Side-chain recognition of an AlpA-family regulator by a nanobody

A helical protein surface that mixes hydrocarbon with charge sets a binder two tasks: to cover the nonpolar groups, and to replace the hydrogen bonds that the polar ones lose when water is displaced. The site considered here poses both. It belongs to an AlpA-family transcriptional regulator from the Rhizobium/Agrobacterium group, and the binder is a 126-residue nanobody. All structures and binding effects described are model predictions, not experimental findings.

Target sequence: MHKFDNPNALLTLEEVAEYVGCARSTVYRLVAEGELPRFFKIGKINFMRVATLRTFIEKREQSALAA

Starting nanobody: QVQLVESGGGLVQAGDSLRLSCAASGRTSFVLFDGWFRQALGKEREFVAVIMQVSGKTYYTDSVKGRFTISRDNAKNTVYLQMNSLKPEDTAVYYCARSTSLGNVTVGRPSDYDYWGQGTQVTVSS

Modelled complex:
Amino acid sequence: MHKFDNPNALLTLEEVAEYVGCARSTVYRLVAEGELPRFFKIGKINFMRVATLRTFIEKREQSALAA
Amino acid sequence: QVQLVESGGGLVQAGDSLRLSCAASGRTSFVLFDGWFRQALGKEREFVAVIMQVSGKTYYTDSVKGRFTISRDNAKNTVYLQMNSLKPEDTAVYYCARSTSLGNVTVGRPSDYDYWGQGTQVTVSS
């Protein structure tokens, strides 16, 4: 079972970048622009919950219908 | 890099059914949605149907609602278009397409799809 199938799993910045198919700097830019959810920190490491990313993607899916 | 390959097209009579397949191969990548478009001779490519990757919801152009069904088999990385009650006006080359962008994209806009299949001809005679 892939990590992305577990809604409670935590994704590092690198794992998010790999999933969406872009560079880490692009992930930071997309977060700053509101195109990806924000990370939270545990210590010095940025994490994003899989459920958070999936819910955000569902909103983008819905937005694609409005135009 | 992803390759999309359509199959299942052909010549049928009005009222017949066909099932198109779109097999995706190559490196696994993010998918926002997959869709079907069609292009009749002398016309622009038009949106037919879309299936959302995460929500699984489906949407159709009005002229095919109730007759066509888009579906996905994630285990086979394949998207299908079941076309029932075919009409001569459904005659076209059918293309599957995949959008992988998180930017501002619209399901009906061909330029917002990153990957395209080669197309499969569907011809419906009266």

Residues are numbered sequentially along each chain, without an antibody numbering scheme. At the outset, the nanobody's CDR1 loop rests on target Tyr19, Val20, Ile57 and Ala64, CDR2 follows the helix bearing Glu61, and CDR3 reaches from Val20 and Leu36 to the end of the target chain. All mutations are in the binder, and each round modifies the current lead, initially the starting nanobody.

Round 1. In the presence of Val107Tyr, predicted binding to the target appears diminished. Val107 in CDR3 lies against target Ala64 and Leu65 and shares a main-chain hydrogen bond with Ala64. The variant cannot be placed reliably, so its contacts are unknown, but a phenol ring may be too large for so close an approach. Valine stays.

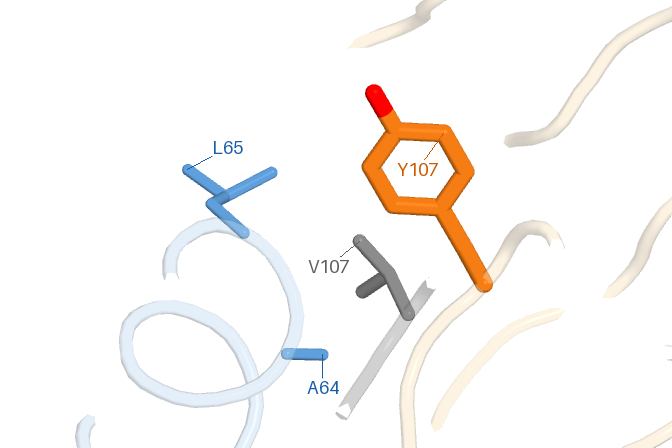
Val107Tyr beside target Ala64 and Leu65, with the old side chain gray, the new one orange and target residues blue. Only one of the repeated predictions is pictured each time, with dashes for its possible hydrogen bonds; the text counts only contacts that most of the models share.

Round 2. The Leu32Tyr/Ser55Asp variant, set against the current lead, is predicted to be a much weaker binder. Leu32 in CDR1 only grazes target Ile57, Arg60 and Glu61, whereas Ser55 in CDR2 hydrogen-bonds to Glu61 through both backbone and side chain. No dependable complex emerges. Replacing a hydroxyl donor with a carboxylate beside another carboxylate is a plausible cause, though the tyrosine may contribute. Both mutations are dropped.

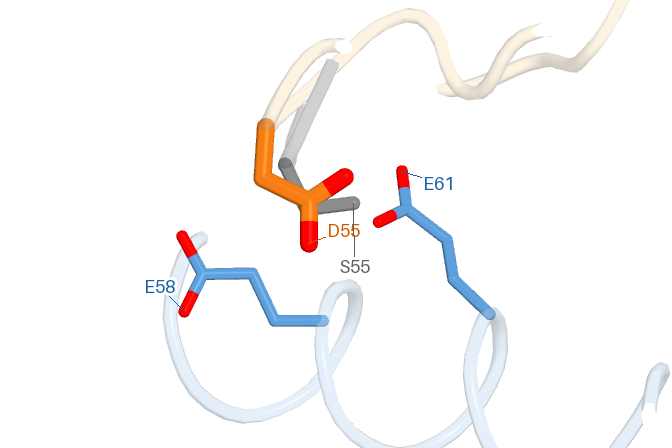
Ser55Asp near target Glu58 and Glu61, with the variant overlaid on the earlier pose.

Round 3. By prediction, Asn104Asp leaves the binder holding the target about as tightly as before. Asn104 in CDR3 merely brushes target Arg60, and the aspartate finds no steady partner. Opposite charges nearby do not guarantee a salt bridge, and the lead is unchanged.

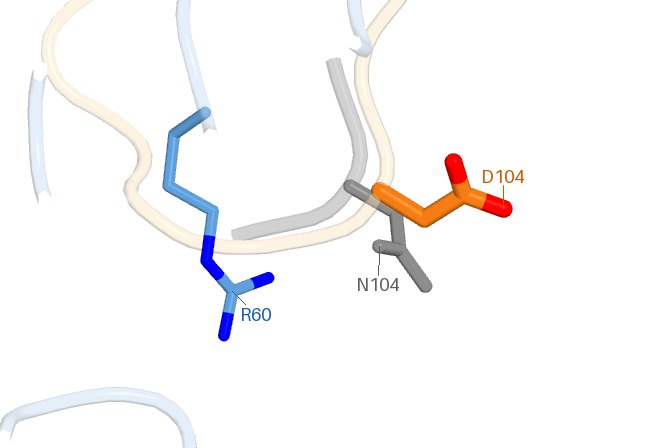
Asn104Asp and target Arg60.

Round 4. With Leu102Ala, computed binding deteriorates versus the current lead. Leu102 in CDR3 covers target Val20 and Leu36 while its backbone hydrogen-bonds to Arg60. The variant has no well-defined binding mode; a methyl group presumably leaves too much of this space unfilled. Leucine is retained.

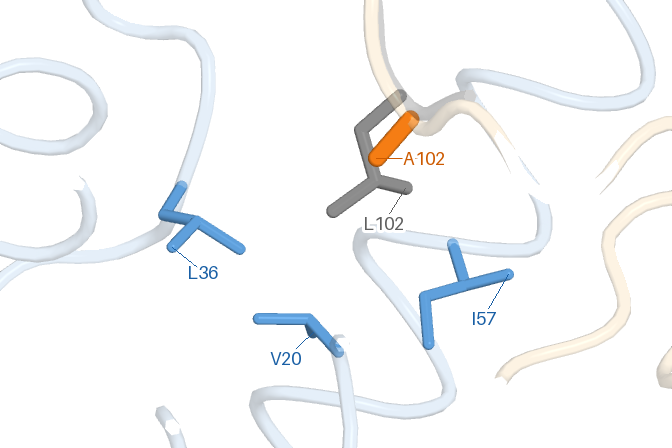
Leu102Ala near target Val20, Leu36 and Ile57, with the variant overlaid on the earlier pose.

Round 5. The computed result for Gly108Arg is tighter binding to the target. Neither glycine nor arginine at this CDR3 position makes a persistent target contact, so the contacts do not explain the gain. Reduced loop flexibility is one conjecture. The variant becomes the current lead.

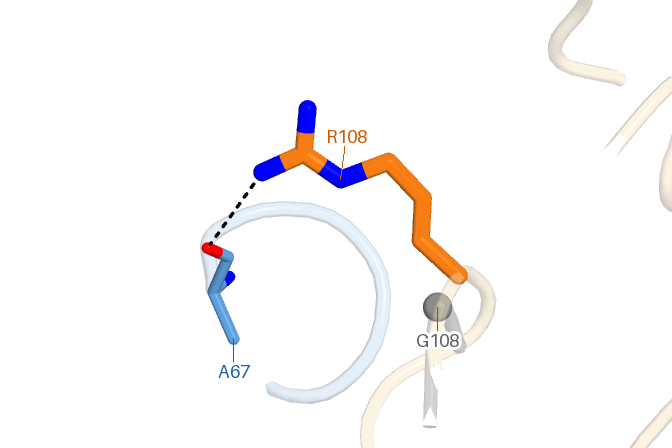
Gly108Arg and target Ala67.

Round 6. Put simply, Ser55Leu/Thr106Ile is expected to make the binder stick much less tightly. Ser55 loses the hydroxyl that bonds to target Glu61, while Thr106, which meets target Ala67 from CDR3, becomes wholly nonpolar. The resulting pose is uncertain. Leucine could leave the glutamate short of a partner, but the two effects cannot be separated, and neither mutation is kept.

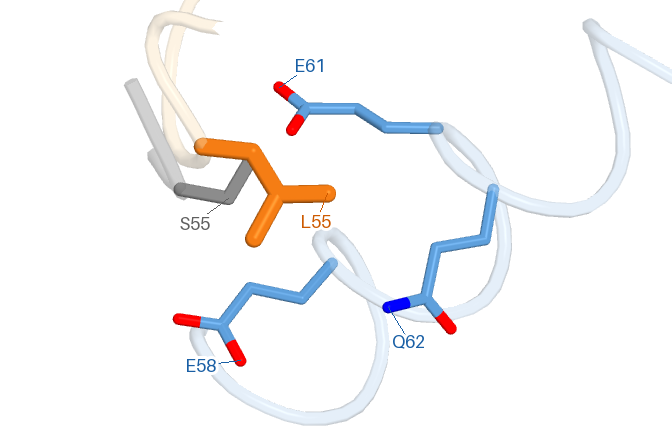
Ser55Leu among target Glu58, Glu61 and Gln62.

Round 7. In the presence of Phe33Leu/Leu102Arg, modelled binding appears reduced. In CDR1, the Phe33 ring sits on target Ala64, which leucine scarcely reaches. Arg102 gives up the Val20 contact and the backbone bond to Arg60, only skimming target Glu35 and Arg60. Binder Gly103 gains a backbone bond to Glu35, but binder Phe30 leaves Tyr19. The lost packing probably outweighs the new bond, and the pair is discarded.

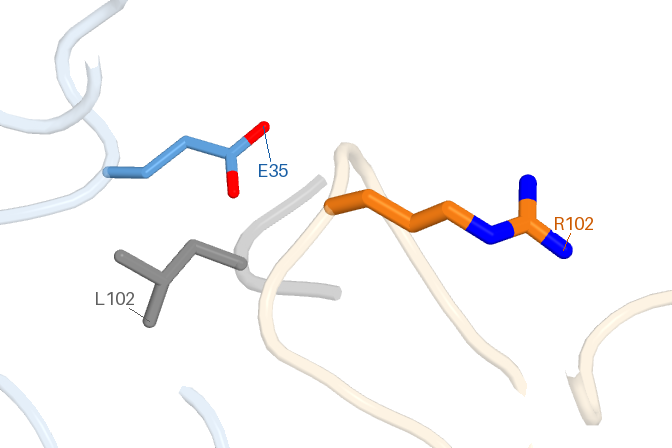
Leu102Arg and target Glu35, with the old binder overlaid on the new pose.

Round 8. The Gln53Asn/Val54His/Ser55His/Thr106Trp variant, compared with the current lead, is a far weaker binder in the model. In the lead, the backbones of CDR2 residues 53 to 55 all bond to target Glu61, Val54 lies on Arg54, Ile57 and Glu58, and Thr106 meets Ala67. No trustworthy pose is found. Two imidazoles may crowd this tight turn, although no single mutation can be blamed. The lead stands.

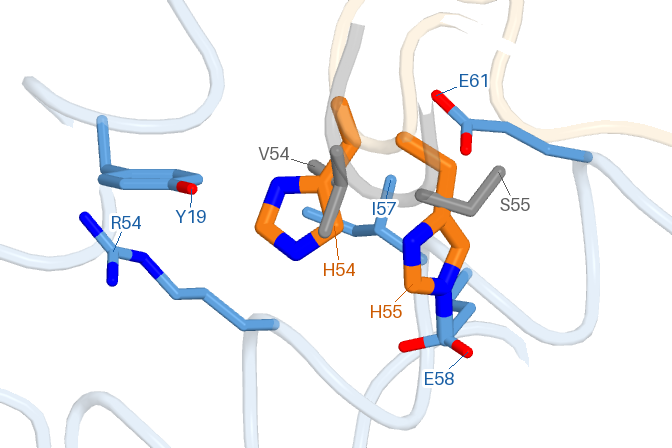
Val54His/Ser55His beside target Tyr19, Arg54, Ile57, Glu58 and Glu61.

Round 9. Ser55Lys is predicted to leave the binder gripping the target much less tightly. Lysine might seem a natural partner for target Glu58 and Glu61, yet the serine's bonds to Glu61 give way to no convincing complex. This lone mutation suggests that a short, well-placed donor matters more than complementary charge. Serine stays.

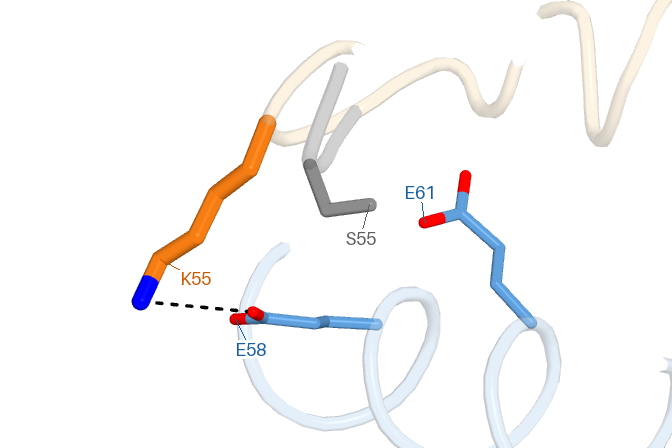
Ser55Lys near target Glu58 and Glu61.

Round 10. With Leu32Phe/Tyr59Phe, predicted binding falls below that of the current lead. Unlike the lightly engaged leucine, Phe32 settles on target Tyr19, Val20 and Ile57, but binder Phe30 loses Val20 and Ile57, and Phe33 loses Ala64. The new ring seems to displace its neighbour. In CDR2, Phe59 has only a faint version of tyrosine's contact with target Leu65. Binder Lys57 now meets Leu65, and Arg108 bonds to the backbone of Ala64 and Leu65, apparently without making up the loss. The pair is dropped.

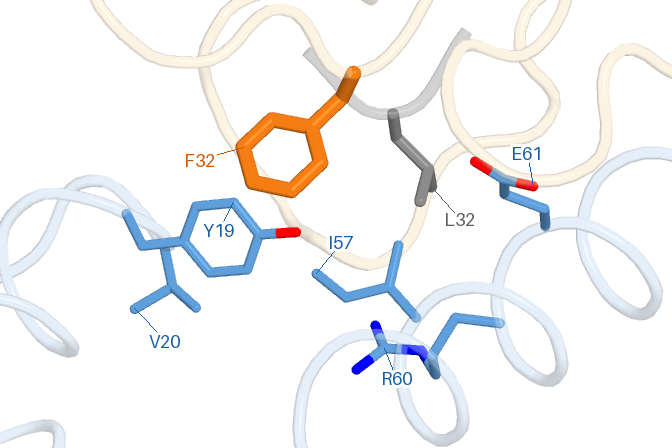
Leu32Phe among target Tyr19, Val20, Ile57, Arg60 and Glu61.

Round 11. For Lys57Tyr/Leu102Val, the computation gives weaker binding. In CDR2, Tyr57 trades lysine's marginal contact with target Gln62 for packing on Leu65. Val102 keeps the backbone bond to Arg60 but moves from Val20 to Glu35. Binder Thr28 and Ser29 engage target Gly21, while Phe30 loses Tyr19. Poorer coverage of the nonpolar patch may be responsible. Neither mutation is carried forward.

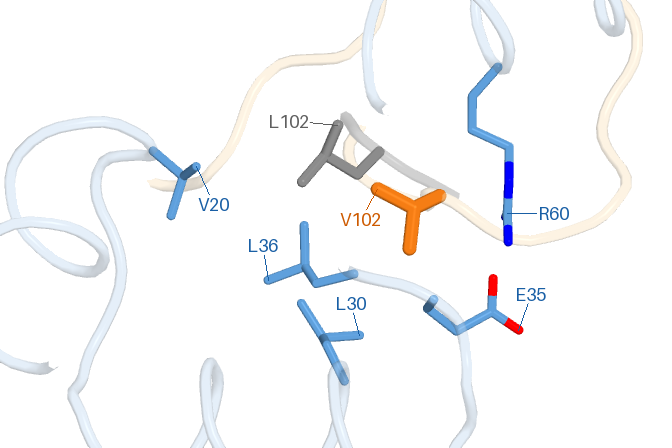
Leu102Val among target Val20, Leu30, Glu35, Leu36 and Arg60.

Round 12. In short, Val54Thr/Lys57Ile should make the binder stick more tightly, according to the model. Threonine, close to valine in shape, preserves the packing on target Arg54, Ile57 and Glu58 and the backbone bond to Glu61, and adds a backbone bond to Arg54. Binder Ile57 lightly contacts Leu65 as well as Gln62. The extra bond or the removal of lysine's charge could each contribute. Both mutations enter the lead.

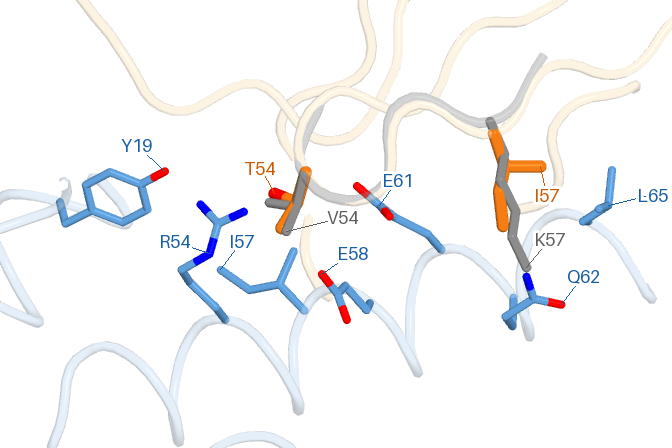
Val54Thr/Lys57Ile along target Arg54, Ile57, Glu58, Glu61, Gln62 and Leu65.

Round 13. In the presence of Thr28Met/Ser99Asn/Leu102Gln/Asp114Ser, computed binding appears enhanced. Met28 in CDR1 reaches target Gly21, where threonine had no steady contact. Gln102 relinquishes Val20 and the backbone bond to Arg60, lying loosely by Arg29, Glu35 and Arg60. CDR3 positions 99 and 114 remain unengaged. Elsewhere, binder Phe30 gains target Leu30, Leu32 gains Arg60, and Gly103 bonds through its backbone to Glu35, while Thr54 loses its Arg54 bond and Glu58 contact. The loops seem to resettle together, so the credit is shared, and all four mutations are adopted.

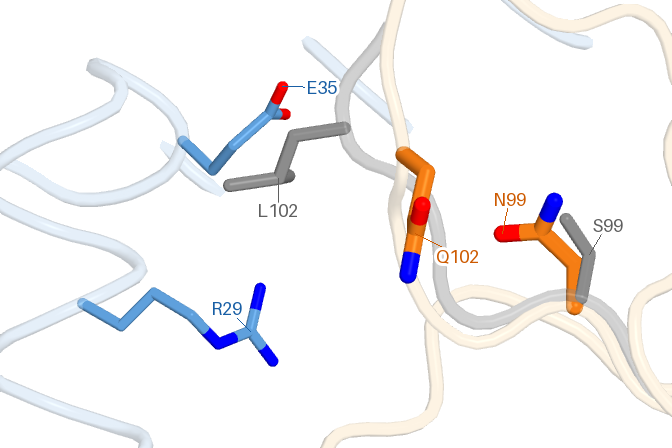
Leu102Gln/Ser99Asn near target Arg29 and Glu35, with the old binder overlaid on the new pose.

Round 14. Set against the current lead, the Gln102Leu/Asn104Asp variant is a weaker predicted binder. Leu102 lies on target Arg60 and recovers its backbone bond there, while position 104 remains without a partner. Binder Phe30 regains Tyr19 and Thr54 regains Glu58, but the Phe30–Leu30, Leu32–Arg60 and Gly103–Glu35 contacts of round 13 vanish. Because Asn104Asp was neutral earlier, glutamine probably supports that arrangement, though the background has since changed. The lead is kept.

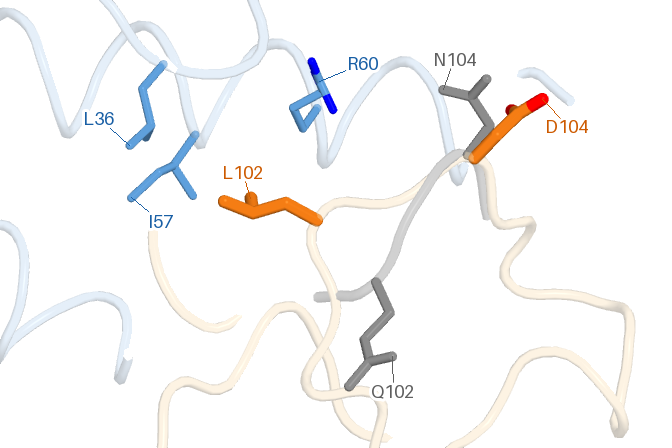
Gln102Leu/Asn104Asp near target Leu36, Ile57 and Arg60, with the old binder overlaid on the new pose.

Round 15. Thr54Met/Ser55Met is expected to leave the binder holding on far less tightly. Packing actually expands: Met54 adds target Tyr19, Met55 spreads from Glu58 to Glu61 and Gln62, and binder Ile57 settles on Leu65. The backbone bonds to Glu61 survive, but the serine's side-chain bond does not. Covering a carboxylate while removing its donor probably costs more than the packing returns. Both methionines are rejected.

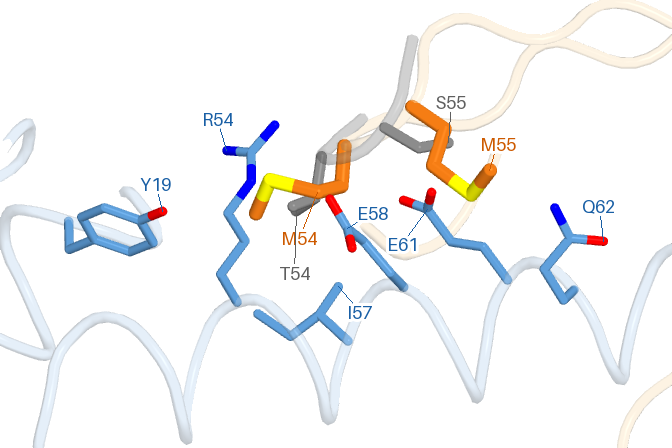
Thr54Met/Ser55Met along target Tyr19, Arg54, Ile57, Glu58, Glu61 and Gln62.

Round 16. With Ser55Gly, modelled binding deteriorates sharply versus the current lead. Serine rests on target Glu58 and bonds to Glu61; with glycine, the complex is ill defined. Since glycine cannot crowd anything, bulk alone cannot explain the losses at this position. The missing hydroxyl is the likeliest common cause, and serine remains.

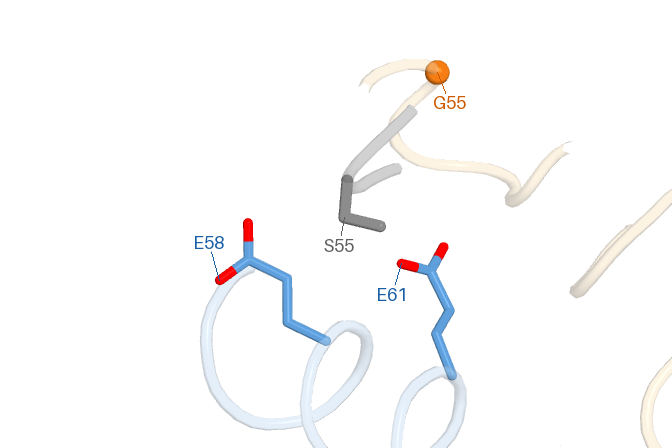
Ser55Gly near target Glu58 and Glu61, with the variant overlaid on the earlier pose.

Round 17. Computation indicates much weaker binding for Met28Thr/Tyr59Ile/Ser101Asn/Thr106Leu. Thr28 exchanges packing on target Gly21 for a hydrogen bond to its backbone. Ile59 still meets Leu65, now joined by binder Ile57, and Asn101 in CDR3 preserves serine's bond to Arg60. Leu106 firms up a slight contact with Ala64. These contacts do not account for so large a loss, and the set is discarded.

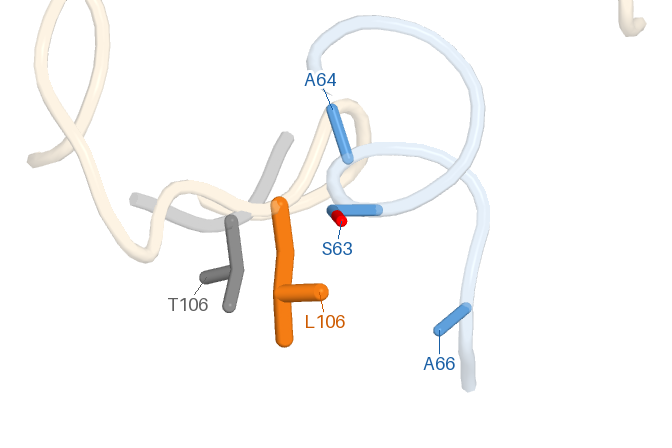
Thr106Leu beside target Ser63, Ala64 and Ala66.

Round 18. Simply stated, Phe30Glu/Val50Ile is predicted to make the binder stick far less tightly. Phe30 nestles among target Val20, Cys22, Leu30 and Ile57, whereas Val50 in CDR2 has no lasting target contact. The variant cannot be positioned with confidence. Burying a charge in that nonpolar hollow is the likelier fault, though it is not tested alone. Neither mutation is kept.

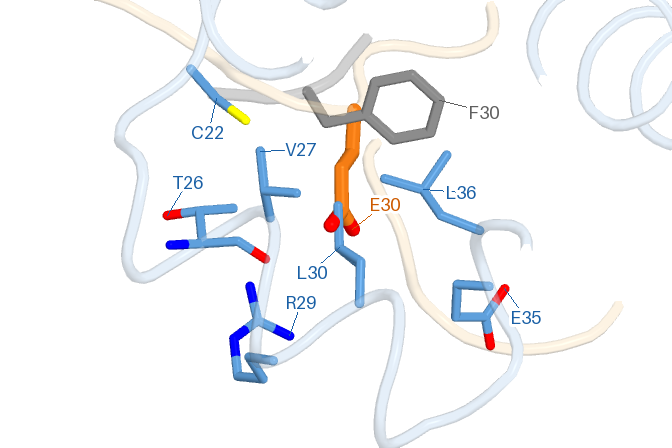
Phe30Glu near target Cys22, Arg29, Leu30 and Leu36, with the variant overlaid on the earlier pose.

Round 19. In the presence of Phe30Ile, predicted binding appears greatly diminished. Isoleucine retains target Val20 and Leu30 but loses Cys22 and Ile57. Binder Leu32 also slips off Glu61, although Thr54 gains a hydrogen bond to it. Hydrophobicity alone seems insufficient; the hollow appears to need the breadth of the ring. Phenylalanine stays.

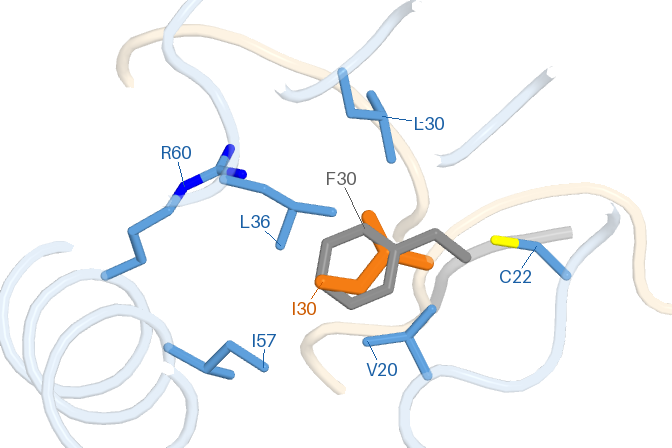
Phe30Ile among target Val20, Cys22, Leu30, Leu36, Ile57 and Arg60.

The best design overall is the lead from round 13, carrying Thr28Met/Val54Thr/Lys57Ile/Ser99Asn/Leu102Gln/Gly108Arg/Asp114Ser. It is predicted to bind far better than the starting nanobody, with moderate confidence in the modelled interface.

Final nanobody: QVQLVESGGGLVQAGDSLRLSCAASGRMSFVLFDGWFRQALGKEREFVAVIMQTSGITYYTDSVKGRFTISRDNAKNTVYLQMNSLKPEDTAVYYCARNTSQGNVTVRRPSDYSYWGQGTQVTVSS

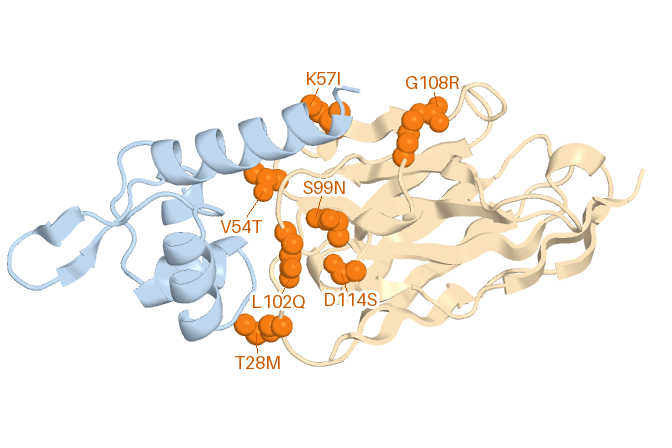
The final complex, with the target pale blue, the binder pale orange and side chains that differ from the start as orange spheres.

The predictions favor a binder with two anchors. One is a broad aromatic ring at position 30, set among target Val20, Cys22, Leu30 and Ile57. The other is a CDR2 turn that offers target Glu61 backbone bonds from residues 53 to 55 and the hydroxyl of Ser55, with a compact, branched residue such as threonine at 54.

Around these anchors, the favored design covers target Ala64 and Leu65 with Phe33, Met52, Tyr59 and a small Val107, and Gly21 with Met28. Leu32 rests on target Arg60 and Glu61, while Ser101 and the Gly103 backbone supply hydrogen bonds to Arg60 and, from Gly103, to Glu35. Position 102 depends on context, with leucine preferred to alanine early and glutamine accompanying the final arrangement. Arginine at 108 is favored for reasons the contacts leave open.

The predictions argue against replacing Ser55, shrinking or charging Phe30, and placing a large ring at 107 or, less certainly, at 32. At this site, added contact is a poor guide to predicted affinity when it comes at the expense of either anchor.